The surface this nanobody covered lay on a DUF3081 domain-containing protein from an unclassified Caudoviricetes virus. It comprised a helical face near the C-terminus and the edge of a neighbouring β-strand. All structures and binding outcomes described here were estimated by computation, and none was measured.

Target sequence: MREQLLKLLNRFIYGTEELHTTGEGDSEIWTIISTHREKTLVTVEFQKHRIYLYNHLGDKYYFDHPETEAELGNLVTFIITTKR

Starting nanobody: QVQLQESGGGLVQAGGSLRLSCAASGSSIIVITTGWYRQAPGKQRELLASIDALGFTNYADSVKDRFTISRDNAKNTVYLQINSLKPEDTAVYYCNSLIAPRGSGPRDYWGQGTQVTVSS

Folding the sequences together gives this model.
């Protein structure tokens, strides 16, 4: 699911944005940044039991690890929505 | 503290139209997807239309010619325009939204339903 999530997110990373990954497993972190505004838009933190998301407004959210394509799509939609 | 409220139902003559509204309320919420459903007495609840925050829509074949789903993100409100109504459209109409409140995870929320009654 994580590789599929990355593929889907990359389709929505445009122009002045970059998606960076660091770490692995239960300590993997993804960041989507705006290179134009020099600003982190969203941070995705993969933990053992949950995924934590932080947007540029300082809001924190959490998701269960997606187990279905529908759950994966919802997570993608949320990340794309909250990064704006 | 997150709530969904349907409105816009009522009694209408066959051939008429209604616009149903599904308003989400709550502090610092993100509405991920919303679906409109209906349930007539003795029947299973059926999905009619859905829309996500990216603007993608889906419709059941039975209604896609007559129903239109849309959203107003500023108001956290999703609309269902229901046209060319027939007596067989009589049902309680429900909205369901997947909503993520600040500091929380996403959950499904259901409205209480709004009655649509179509007379001949």
């Amino acid at each position: 699911m994580r590789e599929q999530l990355l593929k889907l997110l990359n389709r929505f990373i445009y122009g002045t944005e970059e998606l960076h990954t660091t770490g692995e497993g239960d300590s993997e972190i993804w960041t989507i940044i705006s290179t134009h505004r020099e600003k982190t838009l969203v941070t995705v933190e993969f933990q053992k039991h949950r995924i934590y998301l932080y947007n540029h407004l300082g809001d924190k959210y959490y998701f269960d690890h997606p187990e279905t394509e529908a759950e994966l799509g919802n997570l993608v939609t949320f990340i794309i929505t909250t990064k704006r | 503290q997150v709530q969904l409220q349907e409105s816009g139902g009522g009694l209408v003559q066959a051939g008429g139209s209604l616009r149903l509204s599904c308003a989400a309320s709550g502090s610092s919420i993100i509405v991920i997807t919303t679906g409109w459903y209906r349930q007539a007495p003795g029947k299973q609840r059926e999905l009619l239309a859905s829309i996500d925050a990216l603007g993608f829509t889906n419709y059941a074949d039975s209604v896609k010619d007559r129903f239109t789903i849309s959203r107003d993100n500023a108001k956290n409100t999703v609309y269902l325009q229901i046209n060319s109504l027939k007596p067989e459209d009589t049902a309680v109409y429900y909205c369901n939204s997947l909503i993520a409140p600040r500091g929380s995870g996403p959950r499904d929320y259901w409205g209480q339903g709004t009655q649509v009654t179509v007379s001949s």

Residues are numbered sequentially along each chain, without an antibody numbering scheme. At the outset, the binder's CDR1 and CDR2 lay mainly against the helical face, around target F12 and N74 to T82, while CDR3 followed the strand from target D59 to F63. Each variant was built on and compared with the baseline, the best design up to that point.

## Variant 1: L54→I + G105→P

Binder L54, in CDR2, rested against target F12, T77 and I80, while G105, in CDR3, only grazed target Y62. Here the pair lowered predicted binding sharply, and the baseline was kept.

No reliable model of the complex emerged, so there were no new contacts to interpret. Isoleucine branches closer to the backbone than leucine, and proline restricts a loop that glycine leaves flexible. Either could have disturbed the fit.

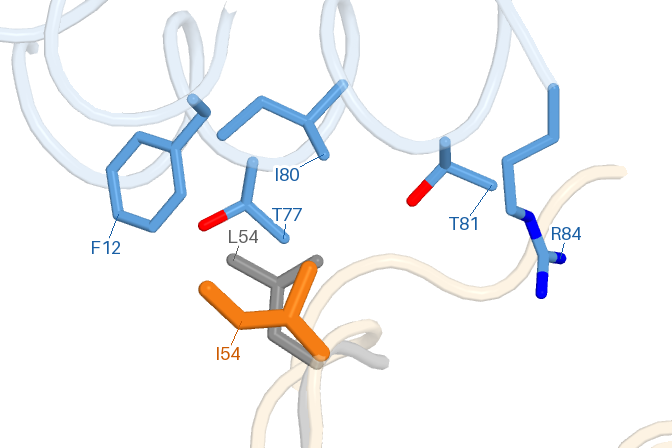
L54→I is shown with the old side chain in gray, the new one in orange, and target F12, T77, I80, T81 and R84 in blue. Throughout, dashed lines are the polar contacts of just the one model drawn; the text follows the consensus of the predictions, so the two can differ.

## Variant 2: G105→Y

Binder G105 had no side chain to offer nearby target Y62. With G105→Y, the predicted affinity of the binder for the target rose greatly, and this became the baseline.

The tyrosine lay against target Y62, F63 and D64. Elsewhere, binder S28 gained a backbone hydrogen bond to target Y61, A53 reached target T81, and R102 met target Y61. The ring probably covered strand surface that glycine had left bare, helping the neighbouring loops settle.

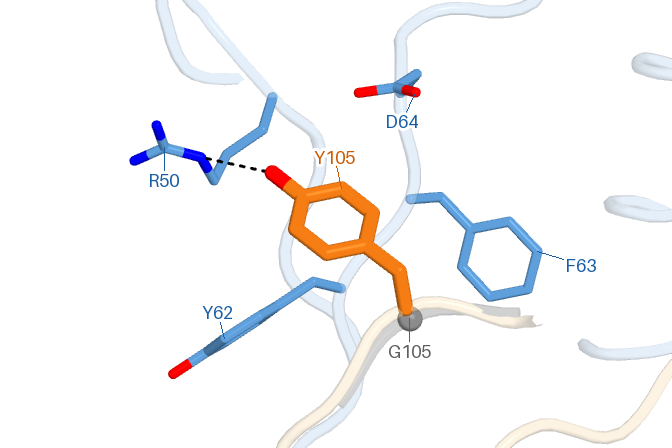
G105→Y is shown with target R50, Y62, F63 and D64.

## Variant 3: D52→N + P101→S

Binder D52, in CDR2, made only glancing contact with target T77, as did P101, in CDR3, with target Y61. In this variant, predicted recognition of the target was better, and both substitutions were carried forward.

N52 now sat against T77, S101 stayed at the margin, and binder I30 lost a contact with Y61. A neutral amide may be easier to bury beside threonine than a charged carboxylate, although the release of proline's backbone constraint could also have contributed.

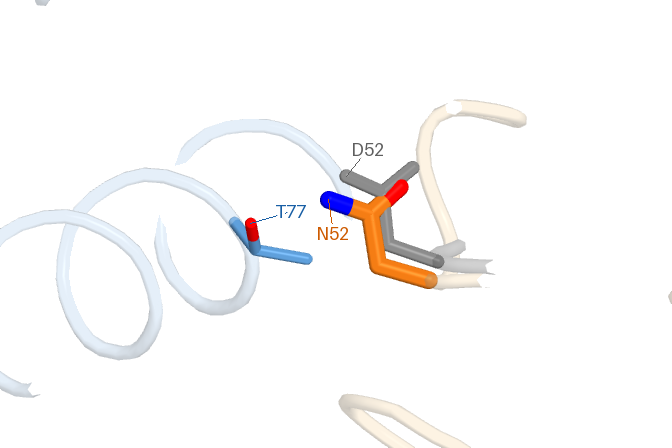
D52→N is shown with target T77.

## Variant 4: S104→G

Binder S104, in CDR3, shared a backbone-to-backbone hydrogen bond with target Y62. Here S104→G kept predicted binding about steady, and the baseline retained serine.

Glycine made the same bond. Since that pairing needs only main-chain atoms, the serine side chain probably contributed little.

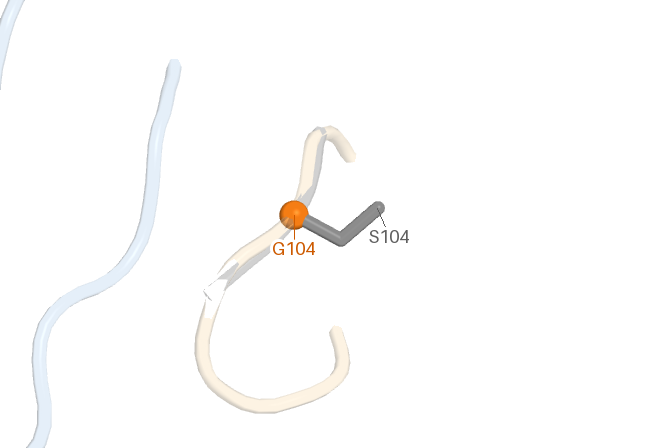
S104→G is shown with no target residue near enough to be drawn.

## Variant 5: L54→F

Binder L54 occupied the patch formed by target F12, T77 and I80. With L54→F, modelled affinity fell steeply, so leucine stayed.

Phenylalanine still touched T77 and I80 but no longer F12, and binder N52 came away from T77. Both side chains are hydrophobic, so the likely problem was shape: a broad, rigid ring may not seat where leucine did.

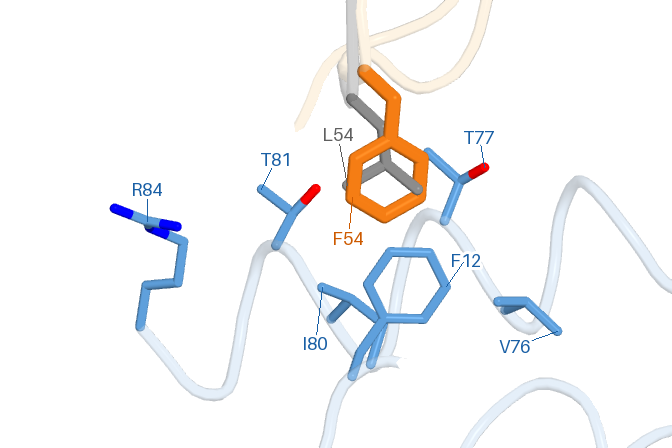
L54→F is shown with target F12, V76, T77, I80, T81 and R84.

## Variant 6: L54→Y + S104→N

Binder L54 contacted target F12, T77 and I80, and S104 paired with the backbone of target Y62. In this variant, computed recognition was much poorer, and neither substitution was kept.

Y54 hydrogen-bonded to the backbone of I80 and leaned on I80 and target R84, leaving F12 and T77. Binder I32 lost target F78, and A53 lost target T81. Because N104 preserved the backbone pairing, the displaced tyrosine was the likelier cause, though it was not tested alone.

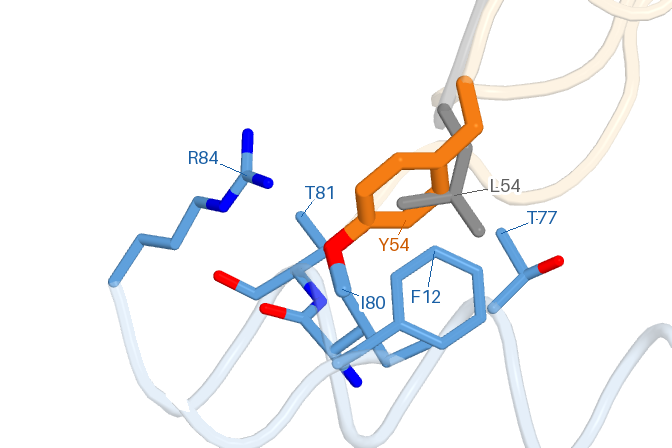
L54→Y is shown with target F12, T77, I80, T81 and R84.

## Variant 7: A53→I + L54→M

These CDR2 neighbours both faced the helical surface, A53 against target T81 and L54 against target F12, T77 and I80. Here the two substitutions lowered predicted binding substantially, leaving the baseline unchanged.

Both new residues kept their predecessors' partners, and binder T33 even gained a hydrogen bond to target N74. The contacts did not explain the loss.

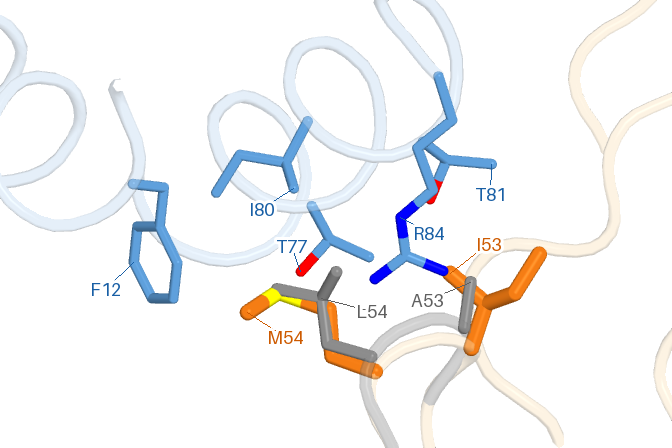
A53→I + L54→M is shown with target F12, T77, I80, T81 and R84.

## Variant 8: A100→F + S101→R

In CDR3, A100 nestled against target Y61 and F78, while S101 merely brushed Y61. With this pair, expected affinity fell a long way, and the variant was set aside.

F100 added target F63 to its partners, and R101 remained peripheral. However, binder I32 lost F63 and A53 lost target T81. The large ring may have displaced I32 in an already occupied space, although an effect of the arginine could not be excluded.

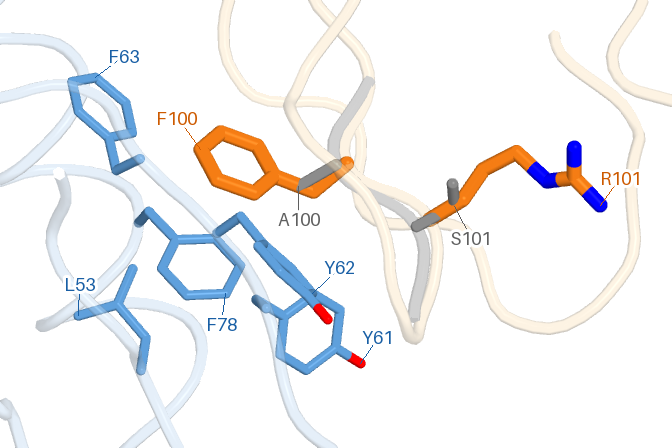
A100→F + S101→R is shown with target L53, Y61, Y62, F63 and F78.

## Variant 9: I32→L + A53→H

Binder I32, in CDR1, bridged strand and helix through target F63, N74, T77 and F78, while A53 touched target T81. In this variant, predicted recognition was poorer, and the baseline stood.

L32 gave up N74, and H53 stayed on T81. Binder N52 also lost T77, and A100 lost target Y61. Altered branching at 32 or added bulk at 53 may have shifted the surrounding packing.

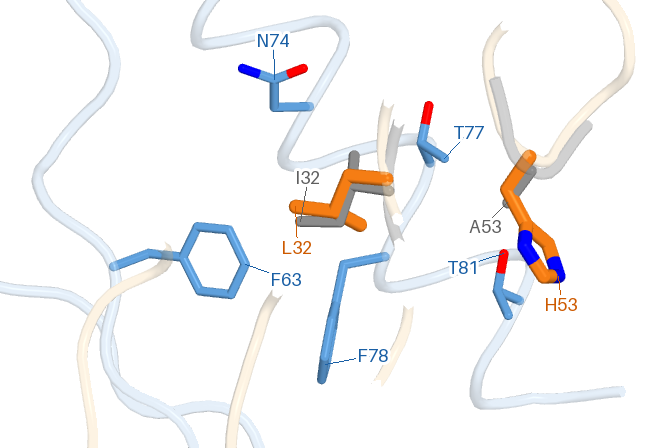
I32→L + A53→H is shown with target F63, N74, T77, F78 and T81.

## Variant 10: T33→L + L54→F

Binder T33, in CDR1, skimmed target N74, and L54 sat on target F12, T77 and I80. Here the combination lowered modelled binding markedly and was not adopted.

L33 remained marginal, while F54 held F12 and I80 but lost T77. L54→F alone had already caused a large predicted loss, so it could account for this one without any harm from L33.

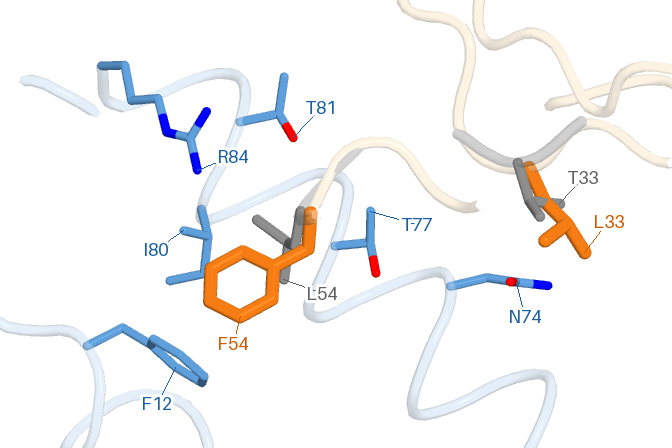
T33→L + L54→F is shown with target F12, N74, T77, I80, T81 and R84.

## Variant 11: P106→I

Binder P106, in CDR3, lay against target F63. With P106→I, predicted affinity dropped sharply, so proline was retained.

Isoleucine kept the F63 contact and added a backbone-to-backbone hydrogen bond with target Y62, so lost contacts offered no explanation. Proline may have mattered because its ring held the loop in a suitable shape.

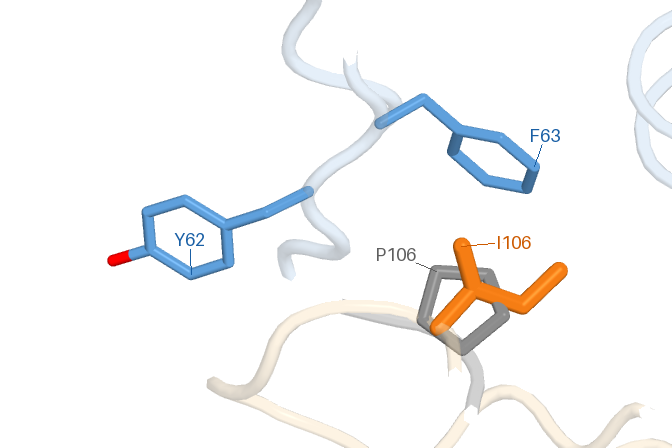
P106→I is shown with target Y62 and F63.

## Variant 12: N52→F + Y105→G

Binder N52 touched target T77. In the baseline model, Y105 covered target Y62, F63 and D64 and also hydrogen-bonded to target R50. In this variant, computed recognition was far poorer, and both substitutions were dropped.

The complex could not be modelled with confidence. Reversing the earlier gain at 105 probably contributed, and a bulky ring at 52 may have added to the damage.

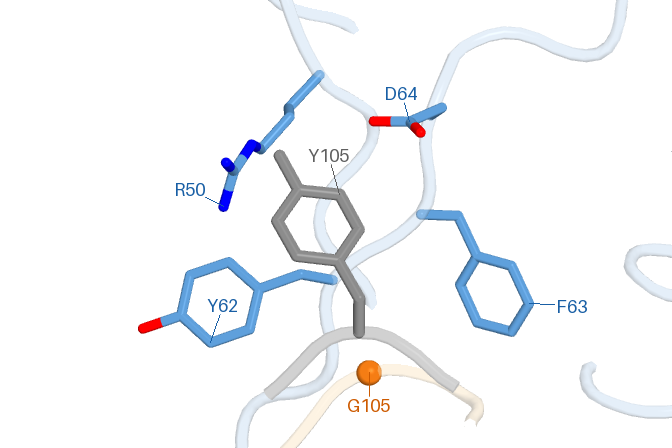
Y105→G is shown with target R50, Y62, F63 and D64.

## Variant 13: I30→V + R102→A

Binder I30, in CDR1, contacted target F78, T81 and T82. R102, in CDR3, lay against target D59 and Y61 and formed a salt bridge with D59. Here the pair raised predicted binding and became the new baseline.

V30 kept F78 and T81 but not T82, and A102 still touched D59 and Y61 without the salt bridge. The contacts gave no clear reason for the gain. An exposed salt bridge may scarcely repay the cost of immobilising arginine, but neither substitution could be credited separately.

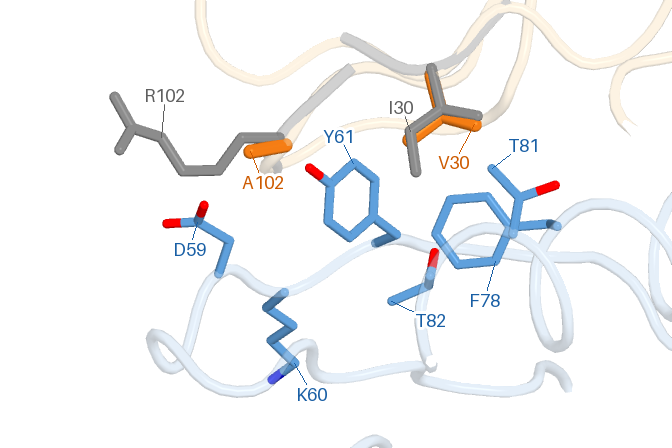
I30→V + R102→A is shown with target D59, K60, Y61, F78, T81 and T82.

## Variant 14: S101→R + Y105→G

Binder S101 barely reached target Y61, whereas Y105 engaged target R50, Y62, F63 and D64. With these substitutions, expected affinity fell, and the baseline was kept.

R101 was as peripheral as serine had been, and G105 retained only a slight touch on Y62. Loss of the tyrosine's packing and hydrogen bond was the likeliest cause, consistent with variant 2.

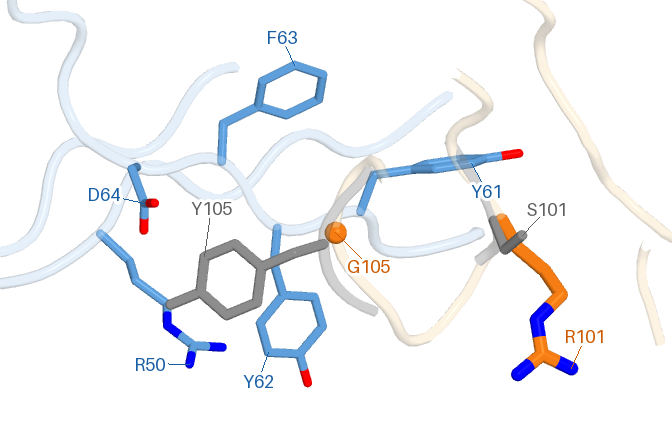
S101→R + Y105→G is shown with target R50, Y61, Y62, F63 and D64.

## Variant 15: V30→P + Y105→K

Binder V30 rested on target F78 and T81, while Y105 spanned target Y62, F63 and D64 and bonded to R50. In this variant, predicted recognition was much poorer, and neither change was carried forward.

P30 kept only F78. K105 touched Y62 and formed a salt bridge with D64, but left F63 and brought its positive charge close to R50. Binder L54 gained target T81 and F56 gained target F12, while S28, A53 and A102 lost target Y61, T81 and D59, respectively. Charge repulsion, loss of the ring or a proline-distorted CDR1 could each have driven this rearrangement.

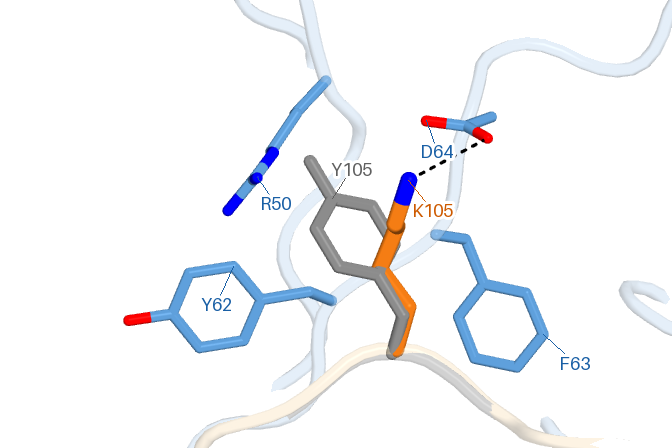
Y105→K is shown with target R50, Y62, F63 and D64.

## Variant 16: L54→F + Y105→F

Binder L54 contacted target F12, T77 and I80, and Y105 combined packing on target Y62, F63 and D64 with a hydrogen bond to R50. Here the pair lowered computed binding greatly, and the baseline remained.

F54 kept leucine's partners and added target V76, but binder N52 lost T77 and A53 lost target T81, again suggesting that the ring fitted CDR2's site poorly. F105 kept the packing and touched R50 without the hydrogen bond. Since L54→F had been harmful alone, the value of the tyrosine hydroxyl remained unresolved.

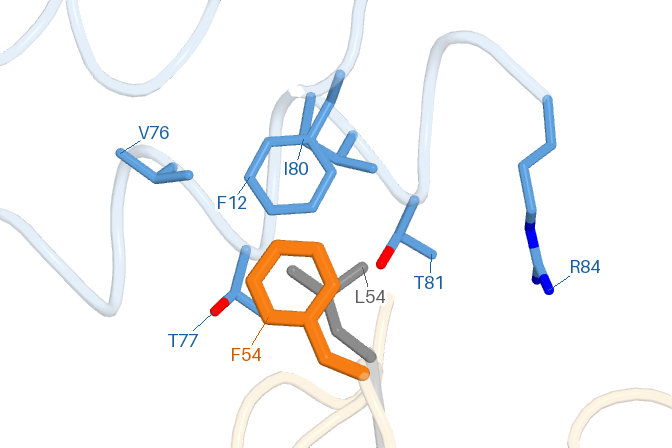
L54→F is shown with target F12, V76, T77, I80, T81 and R84.

## The resulting design

The best design overall was variant 13, which carried I30→V + D52→N + P101→S + R102→A + G105→Y. It was predicted to bind far better than the starting nanobody, with a confidently modelled interface in which binder N52 also hydrogen-bonded to target T77.

Final sequence: QVQLQESGGGLVQAGGSLRLSCAASGSSIVVITTGWYRQAPGKQRELLASINALGFTNYADSVKDRFTISRDNAKNTVYLQINSLKPEDTAVYYCNSLIASAGSYPRDYWGQGTQVTVSS

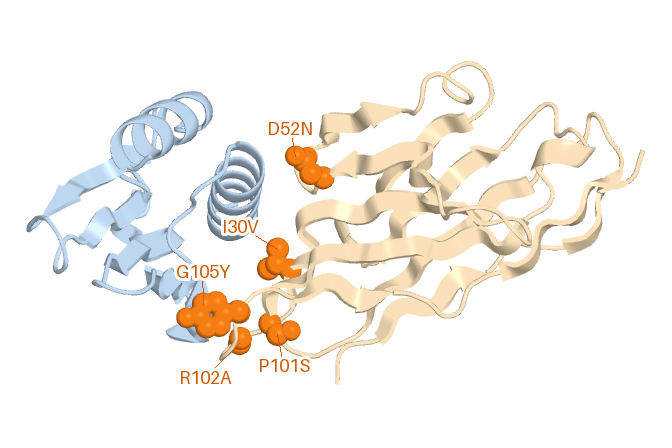
The final complex is shown with the target in pale blue, the binder in pale orange and the side chains that differ from the start as orange spheres.

## What the predictions favored

Along the target's strand, the predictions favored backbone pairing from binder G103 and S104 to target K60 and Y62, followed by tyrosine at 105 and proline at 106. The tyrosine, covering target Y62, F63 and D64 and reaching R50, gave the clearest single gain. Position 104 tolerated glycine, and a salt bridge from 102 to target D59 was dispensable.

On the helical face, they favored compact aliphatic side chains: leucine at binder 54 against target F12, T77 and I80, isoleucine at 32 between target F63 and F78, valine at 30, and alanine at 53 and 100. A neutral amide at 52 suited target T77. Apart from leucine at 54, these preferences rested on paired substitutions and were less certain.

The predictions argued most clearly against an aromatic ring at binder 54, isoleucine in place of P106, and glycine at 105. More tentatively, they disfavored bulk at 52, 53 or 100 and positive charge beside target R50. New hydrogen bonds and salt bridges repeatedly appeared in variants predicted to bind worse, so a close fit across both strand and helix was the better guide.